User: I have a minibinder designed against a bacterial glycerol-3-phosphate cytidylyltransferase.

Target: MKKVITYGTFDLFHVGHIRLLKRLKSLGDYLIVAISTDDFNSLKGKKSFFSFAERKEIVESCKYVDLVIAENNWEQKRHDILNNQVNILGMGNDWSGKFDSLNDICEVIYLDRTESISSTQIKKELAIITPEKLAEIEYSVNNIFNVIRSLSGVNK

Starting design: SAIIEYLRGAKRYLEDSQILLELADAADANDFDYPEDPDDGFDGRRRRLLRRVTALISQVERLLERYASQ

Predicted structure:
């Protein structure tokens, strides 16, 4: 039996998450999903719209998911893999190479972020953030930062 | 004062931007847990910008407190 594990937040769950979980399940026979707790997200400086309990309930309802566990810290991945006898760690290729130190205990597979799964198309339909809007915010943030440095007396 | 008005406007802009960036982050199906963001593409820039905006809001708030007590 091949066990696969992945780690993520799984907030605002949509068809892109389902497609990702289907791809992960297809790597093996048993899919474990570790979901970051609210406390862990707070430590990361991250907010979620759904609580850990809600995100767990939603992900557990996905037919490709066999087990949900909590992710409480950065260091637990090695222990989770060993304790659950995991064969494959599946992560997104945005972090390609970042988990290679775990290859001593399991196979590390990085999944492509594809446009067919892409939240970019969903973002366009919802008009949340365009490339133009991101650049606008970056420019304004840089300008505000420079003013704040001057007001804080850094150049004194 | 002009400084206080600027800081209040900057705070509103940063808070509005933060909401948009948080929504984009929450809707990202590929939001895997890693403490660093090495990706220079659109999604990496977006994640880094959220952290910058959040930090800058805190700095603006501290300056507002300082100038309001003058």
């Amino acid at each position: 039996m091949k066990k696969v594990i992945t780690y993520g937040t799984f907030d605002l769950f949509h068809v892109g998450h389902i497609r990702l979980l289907k791809r992960l399940k297809s790597l093996g026979d048993y899919l474990i999903v570790a979901i970051s707790t609210d406390d862990f997200n707070s430590l990361k400086g991250k907010k979620s719209f759904f609580s850990f309990a809600e995100r767990k309930e939603i992900v557990e309802s996905c037919k490709y998911v066999d087990l949900v566990i909590a992710e409480n810290n950065w260091e637990q991945k090695r222990h989770d893999i060993l304790n659950n006898q995991v064969n494959i760690l599946g992560m997104g290729n945005d972090w390609s190479g970042k988990f290679d130190s775990l290859n001593d205990i399991c196979e590390v597979i990085y999944l492509d972020r594809t446009e067919s799964i892409s939240s970019t198309q969903i973002k366009k339909e919802l008009a949340i953030i365009t490339p133009e809007k991101l650049a606008e915010i970056e420019y304004s943030v840089n300008n505000i930062f420079n003013v704040i440095r001057s007001l804080s007396g850094v150049n004194k | 004062s002009a400084i206080i008005e600027y800081l209040r406007g900057a705070k509103r802009y940063l808070e509005d931007s933060q909401i948009l960036l948080e929504l984009a982050d929450a809707a990202d199906a590929n939001d895997f847990d890693y403490p660093e963001d090495p990706d220079d593409g659109f999604d990496g820039r977006r994640r880094r910008l959220l952290r910058r905006v959040t930090a800058l809001i805190s700095q603006v708030e501290r300056l507002l407190e300082r100038y309001a007590s003058q």

How does it sit?

Reply: All structures and binding outcomes here are computed, not measured. The binder's two helices lie against the target's C-terminal helical stretch, covering hydrophobic residues from Ile129 to Leu151. The binder's connecting loop reaches a second surface, around target His14, Trp74, Trp95 and Arg113. Each design is compared with the reference, the best so far, initially this one.

User: After D31Y, does the binder bind the target more or less avidly?

Reply: Apparently neither; predicted binding looks unchanged. In the binder's loop, Asp31 forms a salt bridge with target Lys46. Tyrosine rests against target Trp95 instead, while binder Asp25 takes over Lys46. Nearby contacts also shift, and the gains and losses may cancel. The reference stays.

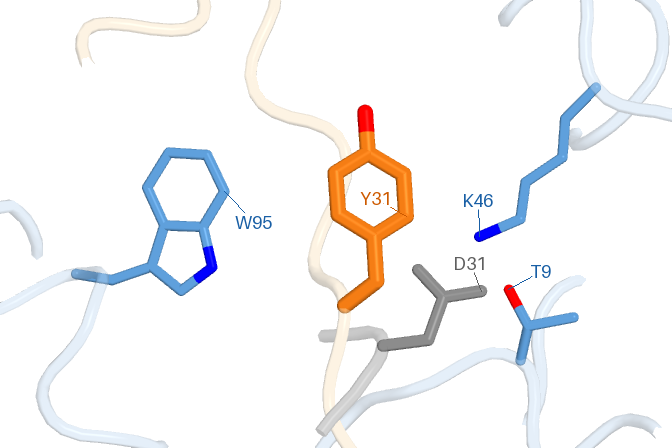
D31Y with target Thr9, Lys46 and Trp95; the old side chain is gray, the new one orange and target residues blue. The close-ups each come from a single predicted structure, whose polar contacts are dashed; some don't hold up in repeat predictions, and the text doesn't count them.

User: Does Y34L leave the binder's affinity intact?

Reply: Yes, predicted affinity is intact. The loop's Tyr34 touches target Trp95, Lys98 and Phe99. Leucine reaches only Trp95, and binder Glu36 loses its backbone hydrogen bond to that residue. The ring's wider reach seems dispensable, but with nothing gained, Tyr34 stays.

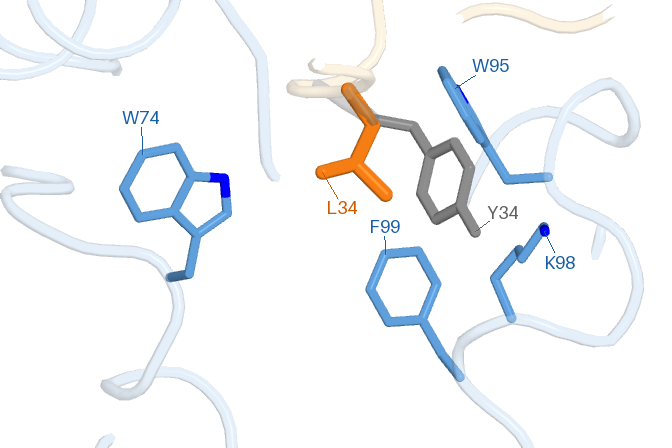
Y34L with target Trp74, Trp95, Lys98 and Phe99.

User: What is your best estimate: does R46D strengthen, weaken or preserve binding?

Reply: Preserves it, by this estimate. Arg46, on the binder's second helix, sits near the similarly charged target Lys123. Aspartate turns that into a salt bridge and touches target Leu134. Binder Phe32 and Tyr34 lose some packing, however, which may offset the better charge match. The change is not kept.

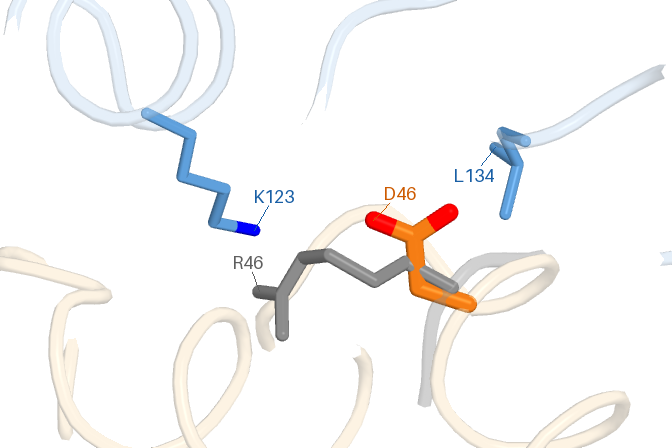
R46D with target Lys123 and Leu134.

User: With E22K, is binding more or less avid?

Reply: Neither, according to the prediction. Glu22, on the binder's first helix, only grazes target Lys47 and Phe49, and lysine finds no lasting partner. The charge probably matters little at so peripheral a position. The starting design remains the reference.

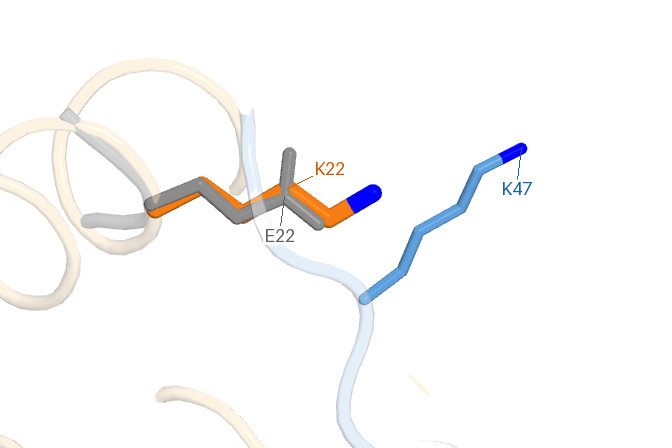
E22K with target Lys47.

User: Does N30Y leave affinity where it is?

Reply: No, predicted affinity actually increases. The loop's Asn30 lies against target Arg113. Tyrosine keeps that contact, reaches target Leu20 and hydrogen-bonds to target Arg23, so the larger ring plausibly fills this site better. Salt bridges also appear from binder Asp25 and Arg47 to target Lys46 and Asp94, respectively. This design becomes the reference.

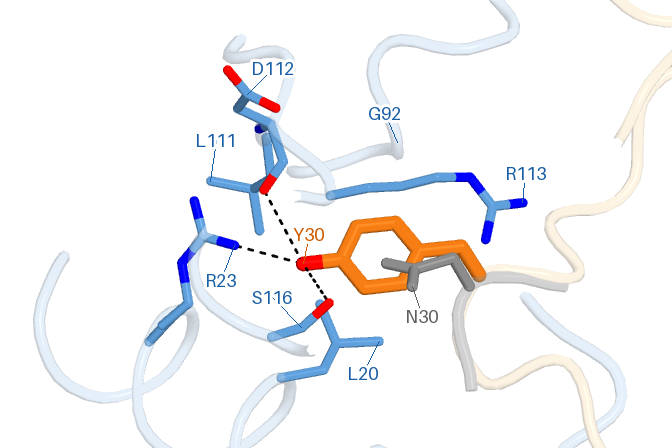
N30Y with target Leu20, Arg23 and Arg113.

User: Would you expect D31N to strengthen, weaken or preserve binding?

Reply: I expect it to preserve binding. In the new reference, binder Asp31 has hydrogen bonds to target Thr9 as well as its salt bridge to target Lys46. Asparagine retains the backbone-to-backbone bond with Thr9 and hydrogen-bonds to Lys46, suggesting that a neutral polar group suffices. The reference keeps Asp31.

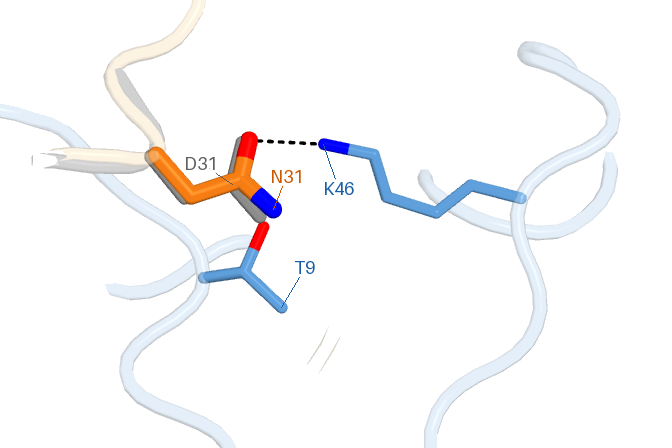
D31N with target Thr9 and Lys46.

User: After Q59G, does the binder hold on more or less avidly?

Reply: Apparently neither; modelled binding is about the same. Gln59, on the binder's second helix, just brushes target Ile148, and glycine makes no consistent contact. Glycine generally destabilizes helices, but little interface is at stake here. The change is not carried forward.

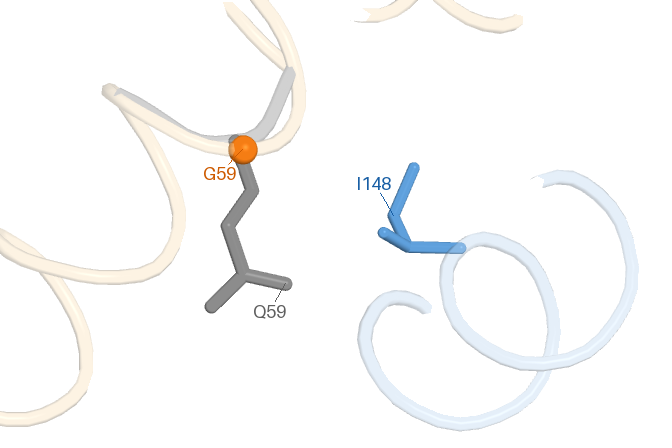
Q59G with target Ile148.

User: Is affinity intact after I3Y?

Reply: Yes, computed affinity holds. Ile3, near the start of the binder's first helix, leans on target Leu151, and tyrosine does likewise. This helix end seems to have room for a ring, though the extra bulk finds no additional partner. Ile3 stays.

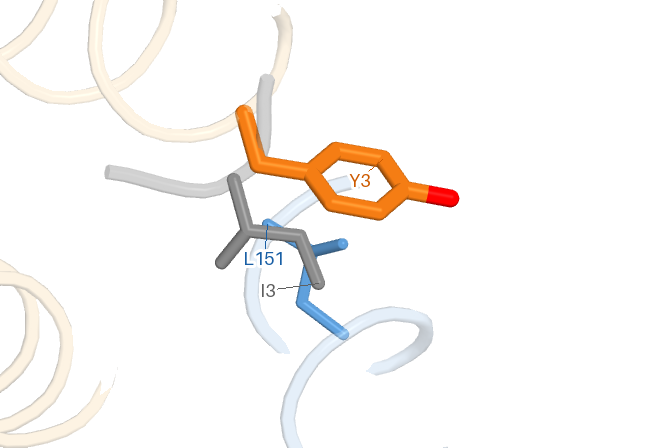
I3Y with target Leu151.

User: By your estimate, does L7V strengthen, weaken or preserve binding?

Reply: Weakens it greatly, by this estimate. Binder Leu7, one turn along from Ile3, also meets target Leu151. The valine design has no reliably predicted placement, so its contacts cannot explain the drop. Valine is shorter and its β-branching suits helices less well, which could disturb either the interface packing or the helix. Leu7 stays.

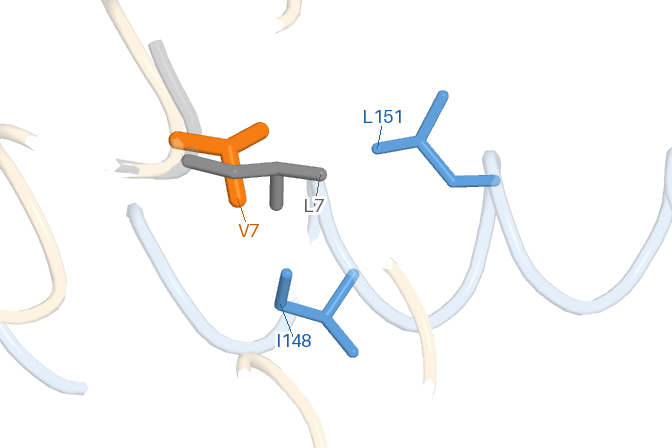
L7V laid onto the earlier design's pose, with target Ile148 and Leu151.

User: Does A29P make binding more or less avid?

Reply: More avid, the prediction suggests. The loop's Ala29 sits against target Gly16 and His17; proline keeps both and adds target His14. Its ring offers more packing surface and restricts the backbone, which may hold the loop in a suitable shape. A29P joins N30Y in the reference.

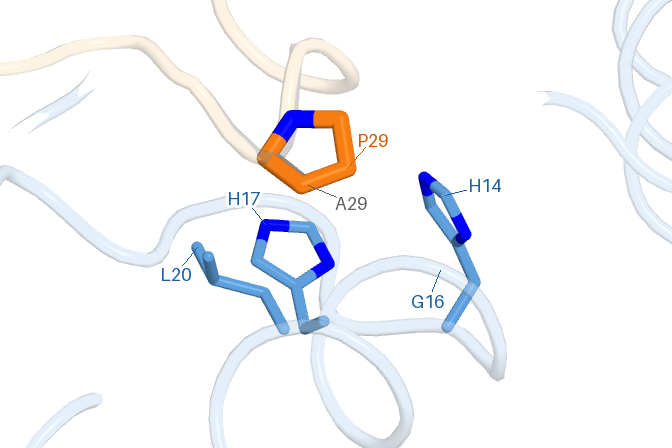
A29P with target His14, Gly16 and His17.

User: Does L50R leave affinity intact?

Reply: Yes, it is predicted to. Leu50, on the binder's second helix, has no stable contact with the target, and arginine merely skims target Gly45. A salt bridge appears between binder Asp33 and target Lys46 without evident benefit. The reference is unchanged.

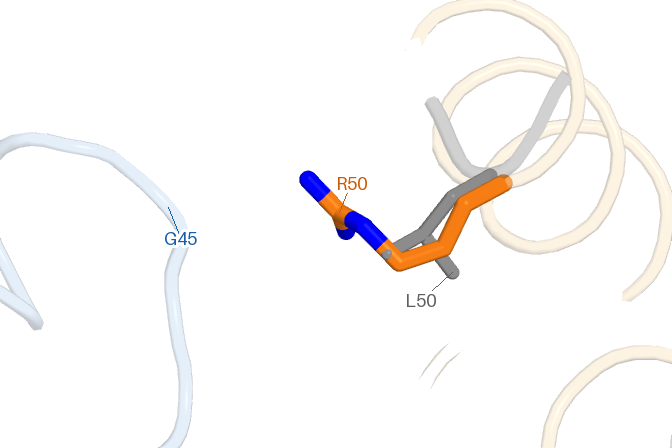
L50R with target Gly45.

User: Could you estimate whether L20E, A27L and L50R together strengthen, weaken or preserve binding?

Reply: They strengthen it, by this estimate. On the first helix, binder Leu20 touches target Ile129 and Lys133; glutamate exchanges that packing for a salt bridge with Lys133. At the helix's end, binder Ala27 contacts target Leu12 and Ile128. Leucine contacts target Leu12 and Leu126, keeping the backbone hydrogen bond to target His14. Binder Arg50 again only skims target Gly45.

Since L50R alone is neutral, the charge pair, the larger hydrophobic side chain or both are the likelier causes, but neither is tested separately. All three changes enter the reference.

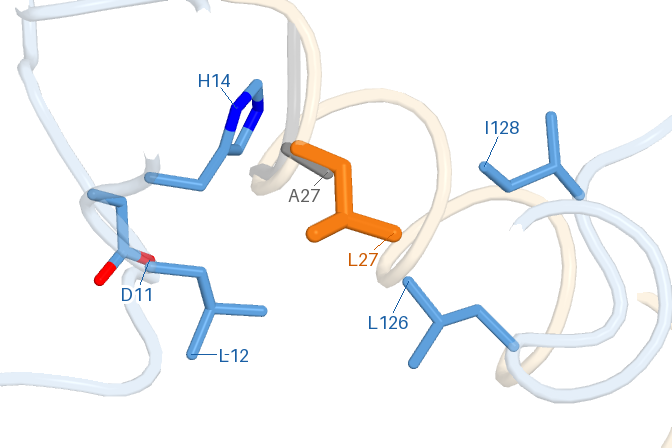
A27L with target Leu12, His14, Leu126 and Ile128.

User: After Y30F, does the binder bind more or less avidly?

Reply: Apparently neither; computed binding looks unchanged. Removing the hydroxyl from binder Tyr30 costs its hydrogen bonds to target Arg23 and Thr114. Phenylalanine still meets target Leu20 and Arg113, and adds target Gly92, Leu111, Asp112 and Ile117. Either the ring matters most or the added packing compensates for the lost bonds. Tyr30 stays.

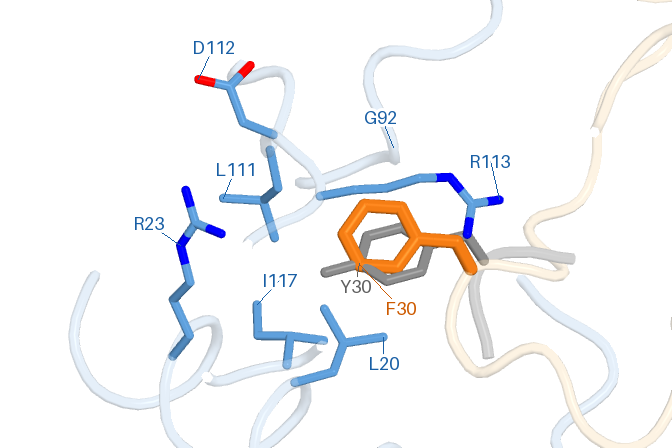
Y30F with target Leu20, Arg23, Gly92, Leu111, Arg113 and Ile117.

User: Does D31F leave affinity intact?

Reply: No, predicted affinity drops. Phenylalanine lies against target Thr9 and Lys46 but lacks the hydrogen bonds and salt bridge that binder Asp31 makes with them. Next door, binder Phe32 shifts from target Leu20 and Gly92 toward target Tyr7 and Lys77.

Losing the backbone bond to Thr9 may be the main cost. That would fit the neutral D31N, which retains it, and the neutral D31Y, made in a design without that bond to lose. Asp31 stays.

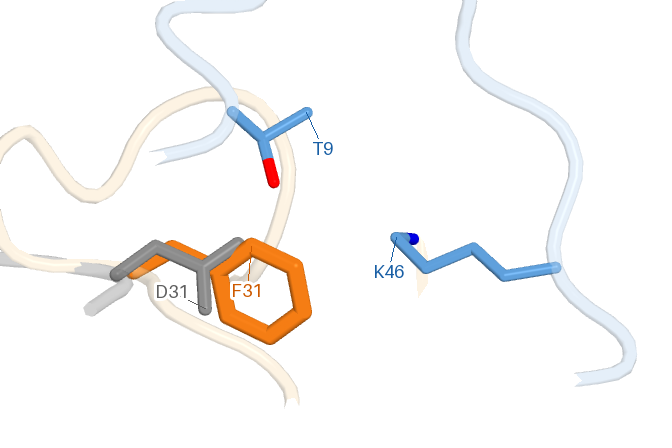
D31F with target Thr9 and Lys46.

User: What is your estimate for Y13R, P29H and L49H together: stronger, weaker or preserved binding?

Reply: Weaker, by this estimate. Tyr13, on the binder's first helix, touches and hydrogen-bonds to target Ser140, which arginine hardly reaches. In the loop, His29 keeps proline's partners and adds target Ser116 and a hydrogen bond to the backbone of target Thr114. On the second helix, binder Leu49 nestles among target Leu134, Ile137, Glu138 and Val141; histidine retains only the last two.

Poorer helix packing or a more flexible loop could be responsible, but the effects cannot be separated. None of these changes is kept.

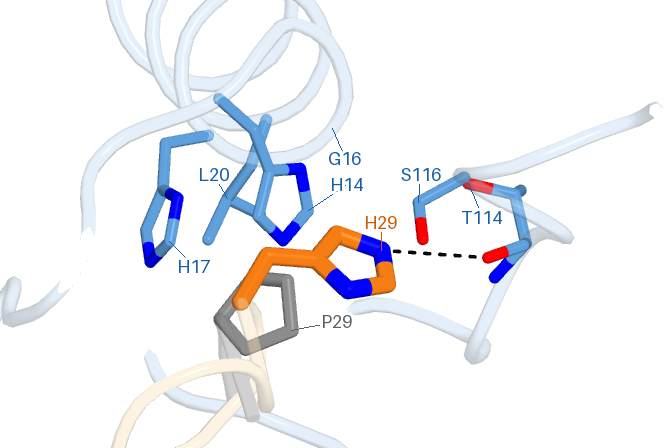
P29H with target His14, Gly16, His17, Thr114 and Ser116.

User: After Y6V, D31Y and L49N, is binding more or less avid?

Reply: Far less avid, the prediction suggests. In the reference, Tyr6 on the binder's first helix covers target Val147, binder Asp31 bonds to target Thr9 and Lys46, and binder Leu49 occupies the largely hydrophobic patch around target Ile137. This design cannot be placed with confidence, so its contacts are unknown. Valine offers less surface, tyrosine may disrupt the loop's polar bonds, and asparagine is a poor match for a greasy patch, but no single change can be blamed. The reference stands.

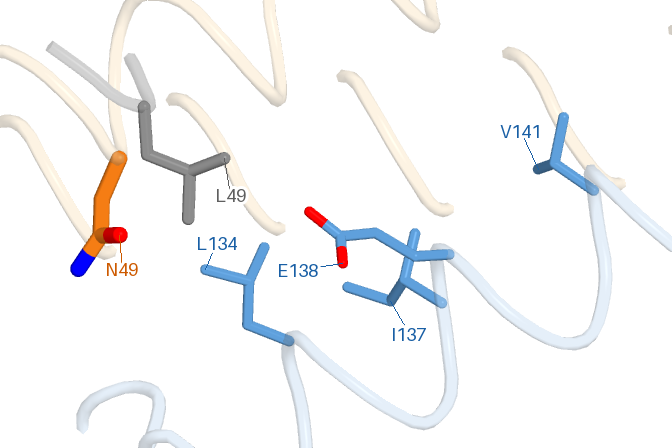
L49N with target Leu134, Ile137, Glu138 and Val141.

User: Which design is best overall?

Reply: The one carrying L20E, A27L, A29P, N30Y and L50R. It is predicted to bind far better than the starting design, and its interface is modelled with confidence.

Final design: SAIIEYLRGAKRYLEDSQIELELADALDPYDFDYPEDPDDGFDGRRRRLRRRVTALISQVERLLERYASQ

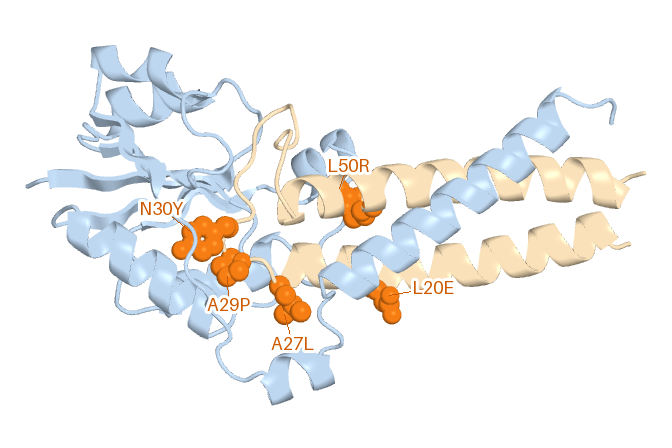
The whole final complex, with the target pale blue, the binder pale orange and side chains that differ from the start as orange spheres.

User: What does this target want from a binder?

Reply: The predictions favor hydrophobic coverage of the target's C-terminal helix, supplied by binder residues including Tyr6, Leu7, Leu14, Phe42, Leu49, Leu56 and Leu63. Binder Glu20, facing target Lys133, and Leu27, beside target Leu12 and Leu126, are favored as part of a combination with Arg50.

In the binder's loop, they favor proline at 29 against target His14, an aromatic ring at 30 against target Leu20 and Arg113, and a small polar residue at 31, aspartate or asparagine, bonding to target Thr9 and Lys46. Binder Phe32 and Tyr34 cover target Trp95, although leucine also serves at 34.

They argue against valine at binder position 7 and against a bulky ring at 31 once the bonds to target Thr9 are in place. Polar replacements for binder Leu49 and removal of the rings at 6 and 13 also look risky, though that evidence comes only from combined changes. Individual charge changes at binder positions 22, 46 and 50 bring no predicted gain, even when a new salt bridge forms.